Target, bacterial 4-hydroxybenzoyl-CoA thioesterase: MTERLDAYRDRLRGFLPDLLGVRLLEVSPERVTAELEVRRELCTVPGILHGGAIMAFADTLGAVATVATIPPGAGTTTIESKSNFFAPGREGTVVRGETTPLHKGRRTMTWQTRVTDPDGRLLAVVTQTQLISPPEGP

Starting nanobody (both chains numbered sequentially): QWQLVESGGGLVQAGGSLRLSCTASGFTLSNYHAGWYRQTAGNEREWVAFITTDDIIWYADSVKGRFTISRDNAKNTVYLQMNSLKPEDTAVYYCAAKDVGNPFEYHWGQGTPVTVSS

Backbone model:
């Protein structure tokens, strides 16, 4: 399972998800899970996980879920993302994201990501819609 | 060993129909997304159709309305029904399976040639 995720890690290397330290745990068309260490650099004052970092974490997971589903060579672009923030993520902890589908169609897919702390407390919920462009010809 | 084997290709007159089959052995195809590609001499493989594990389907514009992809999980097989065939559909047709764990790499079949005569 974990060895099979190297293709995703290699594609993300050197980009924002890698910079954040997103660690993918499970990828399937129905579920993506990952962890994010709440390093000081990801925090806002007074040392809680920045809402923007949560948004970037969730966006990564929704994009991964979409790539796991669509034809190779198809394009995807986020066209909407909404976040609700419920509780702080504390510096030094590891948060978990779990992404599941709300809608999977040929032109759009909408994903929900739940972000939780180590105790299972819900920190945020993000919904996002990905627009899908089918593979172009040669 | 993991194999995809295409069958059903051949020579057909324009306007005719063929049904291609692709049978998997060594793995359970229903756990993979599947697709069909085609290739003419001197050109790159062209995507034709794709079906997900939960039956979301895409077609290339050039075949939409004429071709139908389907799967029969009990037979570990994916199909391409090709109707209203044109000479420009002449190609070697390849079956492909997409591993969710490596979304950038297909497992490919050997190909089955299709010739559509005028």
């Amino acid at each position: 399972m974990t060895e099979r995720l190297d293709a995703y890690r290699d594609r993300l290397r050197g980009f924002l998800p890698d910079l954040l330290g997103v660690r993918l745990l499970e990828v399937s068309p129905e579920r993506v899970t990952a962890e994010l260490e709440v390093r000081r650099e990801l925090c806002t004052v007074p040392g809680i996980l920045h809402g923007g970092a949560i948004m970037a974490f969730a966006d990564t997971l929704g994009a991964v879920a979409t790539v796991a589903t669509i034809p190779p060579g198809a394009g995807t672009t986020t066209i909407e993302s909404k976040s609700n923030f419920f509780a702080p993520g504390r510096e030094g902890t590891v948060v978990r994201g779990e992404t599941t589908p709300l809608h999977k169609g040929r032109r759009t897919m909408t994903w929900q990501t739940r972000v939780t702390d180590p105790d299972g407390r819900l920190l945020a919920v993000v919904t996002q819609t990905q627009l899908i462009s089918p593979p172009e010809g040669p | 060993q993991w194999q995809l084997v295409e069958s059903g290709g051949g020579l057909v007159q324009a306007g005719g129909s063929l049904r291609l089959s692709c049978t998997a052995s060594g793995f359970t195809l229903s756990n993979y997304h599947a697709g069909w590609y085609r290739q003419t001499a001197g050109n790159e493989r062209e995507w034709v159709a794709f079906i997900t594990t939960d039956d979301i389907i895409w077609y290339a514009d050039s075949v939409k309305g004429r071709f139908t992809i389907s799967r029969d999980n009990a037979k570990n097989t994916v199909y391409l029904q090709m109707n209203s065939l044109k000479p420009e559909d002449t190609a070697v047709y390849y079956c492909a399976a997409k591993d969710v764990g490596n979304p950038f790499e297909y497992h490919w079949g050997q190909g089955t040639p299709v010739t559509v005569s005028s």

All structures and binding changes were predicted computationally, not measured.

## Mutant 1

Changing the binder's histidine 33 to phenylalanine and aspartate 54 to tryptophan was predicted to make the complex less stable. In CDR1, Phe33 could not keep histidine's hydrogen bond to the target's Ala68 backbone. In CDR2, Trp54 traded a salt bridge with target Lys104 for packing against Thr69, Lys104 and Met109 and a hydrogen bond to the Gly105 backbone. The pose shifted, and the new contacts apparently did not repay the lost polar ones.

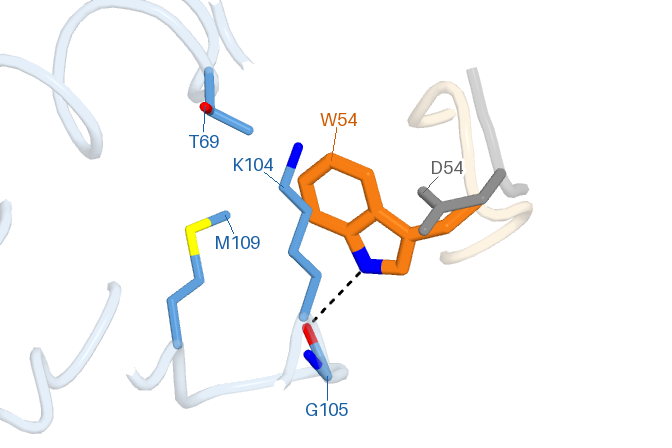
Aspartate 54 to tryptophan (old side chain gray, overlaid on the new pose; new one orange) beside target Thr69, Lys104, Gly105 and Met109 (blue). These views use one predicted model apiece and draw its polar contacts as dashes; some don't hold up in repeat predictions, and the text doesn't count them.

## Mutant 2

Taken together, phenylalanine 50 to tyrosine, isoleucine 57 to leucine and glycine 101 to valine appeared binding-neutral in the model and were not kept. In CDR2, Tyr50 preserved the ring's packing against target Ile70, Pro71 and Pro72 and added hydrogen bonds to the Thr69 and Ile70 backbone. Binder Leu57 stayed peripheral, while Val101 reached target Arg4. Packing lost by binder Lys98 and Phe104 may have offset these gains.

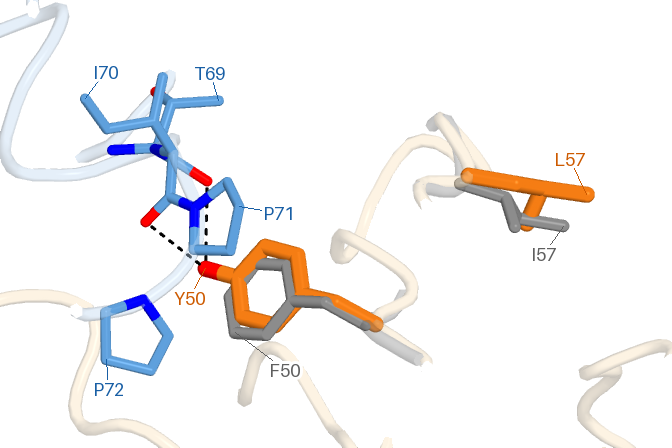
Phenylalanine 50 to tyrosine and isoleucine 57 to leucine, with target Thr69 through Pro72.

## Mutant 3

Phenylalanine 50 to glutamine with aspartate 54 to tyrosine rendered predicted binding far weaker. No reliable pose emerged, though removing both an aromatic packing surface and the charge paired with target Lys104 was a plausible cause.

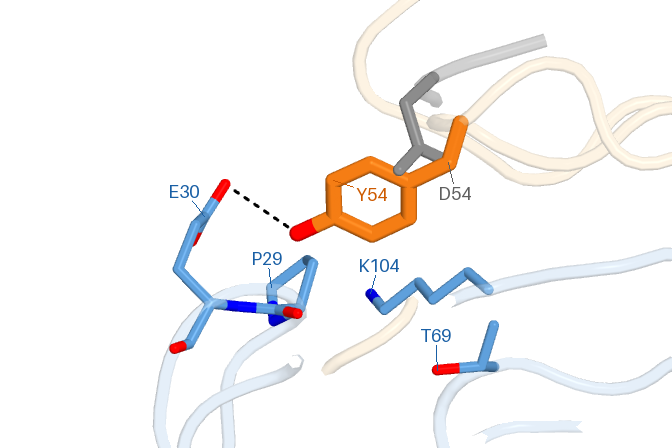
Aspartate 54 to tyrosine, with target Pro29, Glu30, Thr69 and Lys104.

## Mutant 4

In the model, lysine 98 to leucine, valine 100 to isoleucine and phenylalanine 104 to leucine, all in CDR3, left the nanobody worse at binding. Leu98 still met target Pro72 but could not hydrogen-bond to the Val67 and Ile70 backbone. Ile100 lost target Ser28, and Leu104 lost the ring's contacts with target Ala7, Arg11 and Val67. No single loss could be blamed.

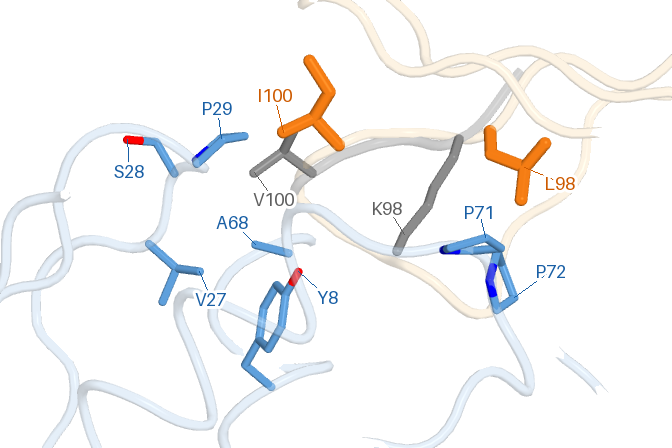
Valine 100 to isoleucine and lysine 98 to leucine, with target Tyr8, Ser28, Pro29 and Pro72.

## Mutant 5

Following lysine 98 to histidine, valine 100 to proline and glycine 101 to threonine, the target was predicted to be bound better, and this became the working design. His98 kept only the contact with target Pro72, so lysine's hydrogen bonds were dispensable here. Pro100 retained a backbone hydrogen bond to target Tyr8 and packing against Pro29, while Thr101 only grazed the surface. The contacts did not explain the gain, although proline may have stiffened the loop.

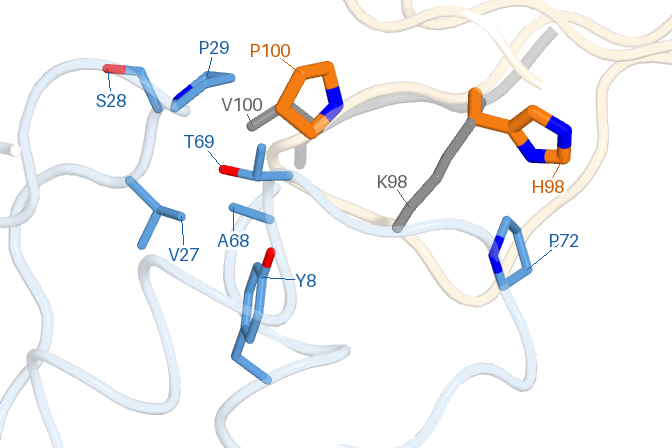
Valine 100 to proline and lysine 98 to histidine, with target Tyr8, Pro29 and Pro72.

## Mutant 6

For this binder, threonine 52 to serine with phenylalanine 104 to valine was computed to be about neutral and was not adopted. Ser52 largely withdrew from target Thr69, and Val104 no longer reached target Ala7, Tyr8, Arg11 or Val67. Binder Pro103 picked up Ala7 and Arg11 on that helical surface, perhaps compensating.

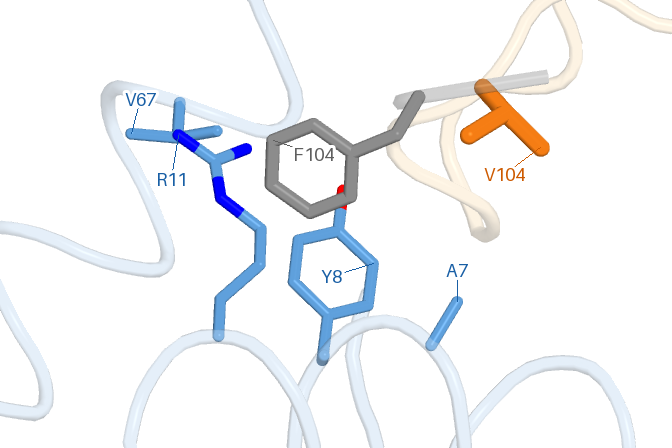
Phenylalanine 104 to valine, with target Ala7, Tyr8, Arg11 and Val67.

## Mutant 7

With proline 103 to leucine, phenylalanine 104 to leucine and tyrosine 106 to valine, the modelled complex was more stable, and all three replacements were kept. Leu103 lay against target Ala7 and Tyr8, where proline had met Tyr8 and Val67. Leu104 retained only target Ala7, and Val106 lost target Pro72. Meanwhile, binder Thr101 and Asn102 gained target Ser28 and Arg4, respectively, suggesting that the loop had settled more favorably.

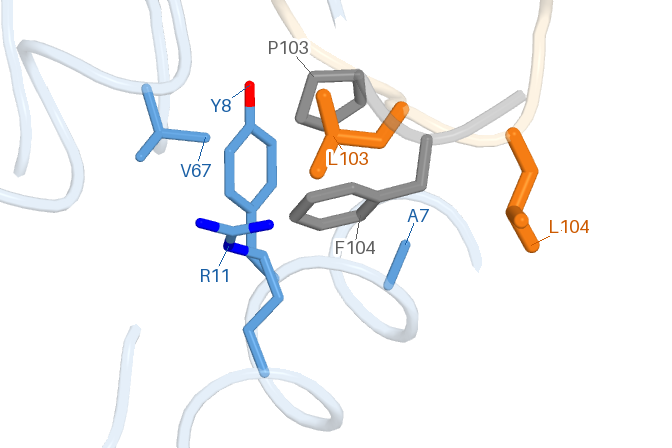
Proline 103 to leucine and phenylalanine 104 to leucine, with target Ala7, Tyr8, Arg11 and Val67.

## Mutant 8

As a pair, histidine 98 to arginine and leucine 103 to proline strongly disfavored predicted binding. Arg98 kept target Pro72 and restored hydrogen bonds to the Val67 and Ile70 backbone, while Pro103 held target Tyr8 but lost Ala7. That small loss hardly explained so large a drop; proline may have fitted less well without the binder's former Phe104 beside it.

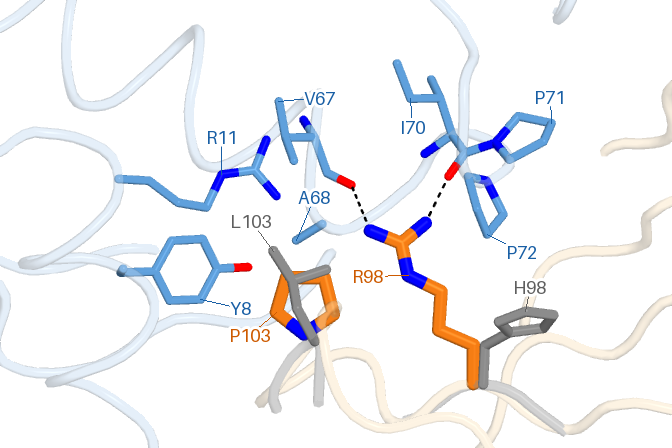
Leucine 103 to proline and histidine 98 to arginine, with target Tyr8, Val67, Ile70 and Pro72.

## Mutant 9

Tryptophan 58 to tyrosine with histidine 98 to valine made the nanobody a weaker predicted binder than the working design. In CDR2, Tyr58 kept target Pro71, Arg106 and Pro134, including the hydrogen bond to the Arg106 backbone, but lost Ile70, Met109 and Ile132. Val98 still touched target Pro72, so the smaller ring's poorer reach into this hydrophobic patch seemed the likelier cause.

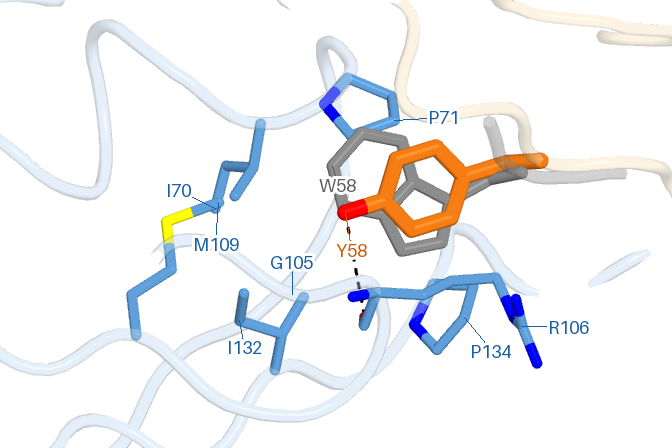
Tryptophan 58 to tyrosine, with target Ile70, Pro71, Arg106, Met109, Ile132 and Pro134.

## Mutant 10

In the model, phenylalanine 50 to lysine, tryptophan 58 to serine and proline 100 to isoleucine left binding far worse. The binder could not be placed with confidence. Both rings had covered target Ile70 and Pro71, a nonpolar surface probably ill suited to a charged chain and a small hydroxyl.

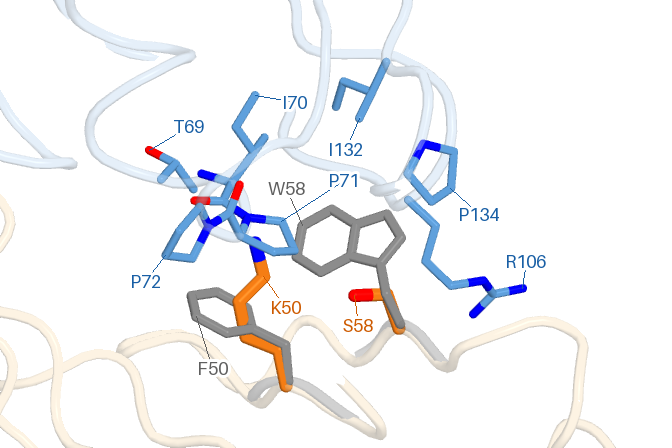
Tryptophan 58 to serine and phenylalanine 50 to lysine, overlaid on the earlier pose, with target Ile70, Pro71, Pro72 and Ile132.

## Mutant 11

After phenylalanine 50 to tryptophan, aspartate 54 to threonine and leucine 103 to methionine, the target was expected to be bound far less well. Trp50 kept its packing and hydrogen-bonded to the target's Thr69 backbone, and Met103 added target Arg11. Neutral Thr54 relieved a like-charge approach to target Glu30 but forfeited the Lys104 salt bridge, possibly the main cost. Binder His98 also lost target Pro72.

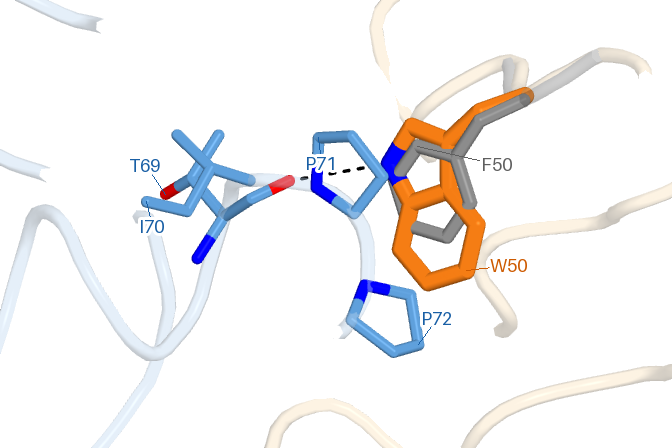
Phenylalanine 50 to tryptophan, with target Thr69 through Pro72.

## Mutant 12

Histidine 33 to asparagine with threonine 52 to asparagine helped predicted binding, and both entered the working design. The old residues had both rested against target Thr69. Asn33 preserved the hydrogen bond to the target's Ala68 backbone, and Asn52 added one to that of Thr69, suggesting that short amides suited this exposed main chain. Binder Trp47, Asp54 and Ile56 also gained packing against target Pro71, Lys104 and Gly105, respectively.

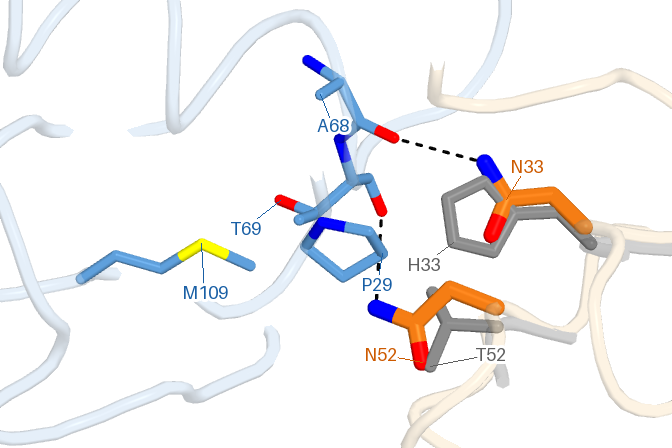
Histidine 33 to asparagine and threonine 52 to asparagine, with target Ala68 and Thr69.

## Mutant 13

With aspartate 99 to glutamine and leucine 103 to histidine, the complex was computed to be far less stable. Uncharged Gln99 lost the salt bridge to target Arg4, and binder Thr101 lost its hydrogen bond to the same arginine. The more polar His103 kept target Tyr8 but not Ala7 or Val67. Charge pairing and hydrophobic packing may both have mattered.

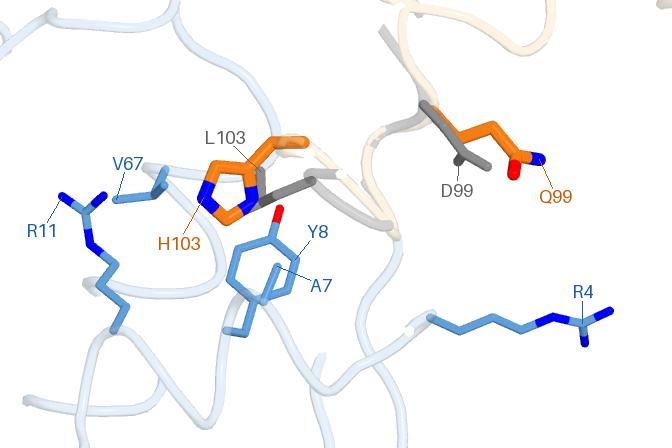
Leucine 103 to histidine and aspartate 99 to glutamine, with target Arg4, Ala7, Tyr8 and Val67.

## Mutant 14

Together, asparagine 52 to glutamine, isoleucine 56 to histidine and asparagine 102 to glutamine sharply disfavored modelled binding. The old residues had engaged the target's Thr69 backbone, Lys104 through Arg106, and Arg4, respectively. Longer amides and a polar ring may have fitted poorly, but the pose was too uncertain to tell.

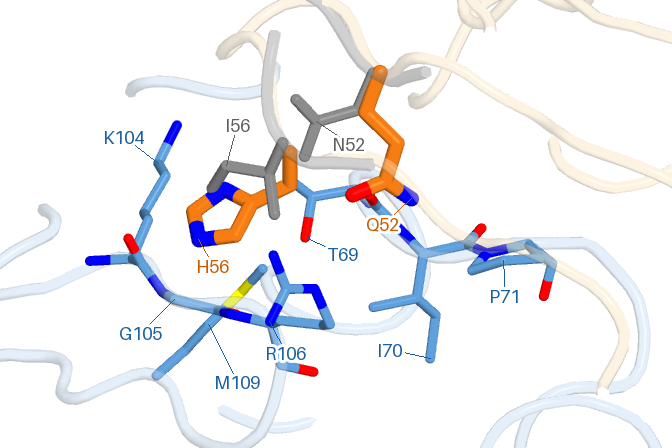
Isoleucine 56 to histidine and asparagine 52 to glutamine, overlaid on the earlier pose, with target Thr69 and Lys104 through Arg106.

## Mutant 15

Histidine 98 to arginine, leucine 103 to proline and glutamate 105 to isoleucine rendered predicted binding weaker than the working design's. Arg98 merely kept target Pro72, Pro103 lost target Val67, and Ile105 gave up a glancing contact with target Arg4. Binder Pro100 also lost target Ala68, consistent with a looser CDR3 fit.

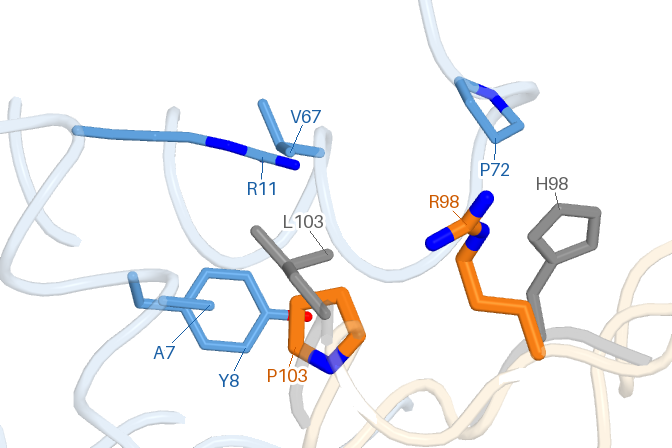
Leucine 103 to proline and histidine 98 to arginine, with target Ala7, Tyr8, Val67 and Pro72.

## What the predictions favored

The best design was mutant 12, which also carried the replacements from mutants 5 and 7 and was predicted to bind far better than the start.

Final sequence: QWQLVESGGGLVQAGGSLRLSCTASGFTLSNYNAGWYRQTAGNEREWVAFINTDDIIWYADSVKGRFTISRDNAKNTVYLQMNSLKPEDTAVYYCAAHDPTNLLEVHWGQGTPVTVSS

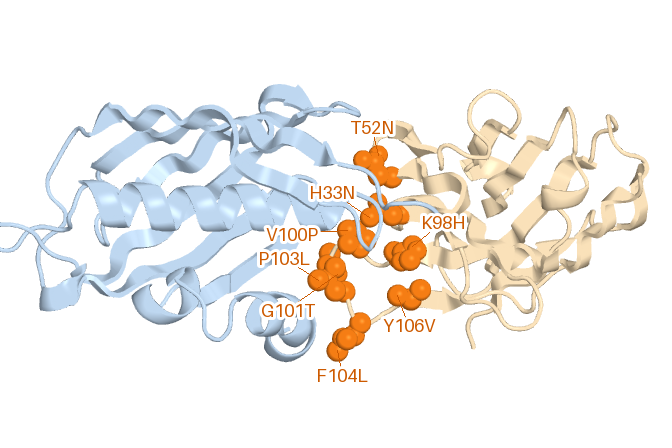
The final complex, with the target pale blue, the binder pale orange and the changed side chains as orange spheres.

The predictions favored aromatic binder residues over the target's nonpolar surface around Ile70 and Pro71: tryptophan at 58 and phenylalanine or tyrosine at 50, flanked by framework Trp47 and CDR2 Ile56. Short amides at binder positions 33 and 52 suited the target's Ala68 and Thr69 backbone, while aspartates at 54 and 99 paired with target Lys104 and Arg4. In CDR3, the favored combination was His98, Pro100, Thr101 and a hydrophobic Leu103, with no need for rings at 104 or 106.

Because replacements always came in groups, these preferences remained inferences. The predictions argued against removing either aspartate, shrinking Trp58, putting a nonaromatic polar residue at 50, or pairing Arg98 with Pro103, even where a mutant gained hydrogen bonds in return.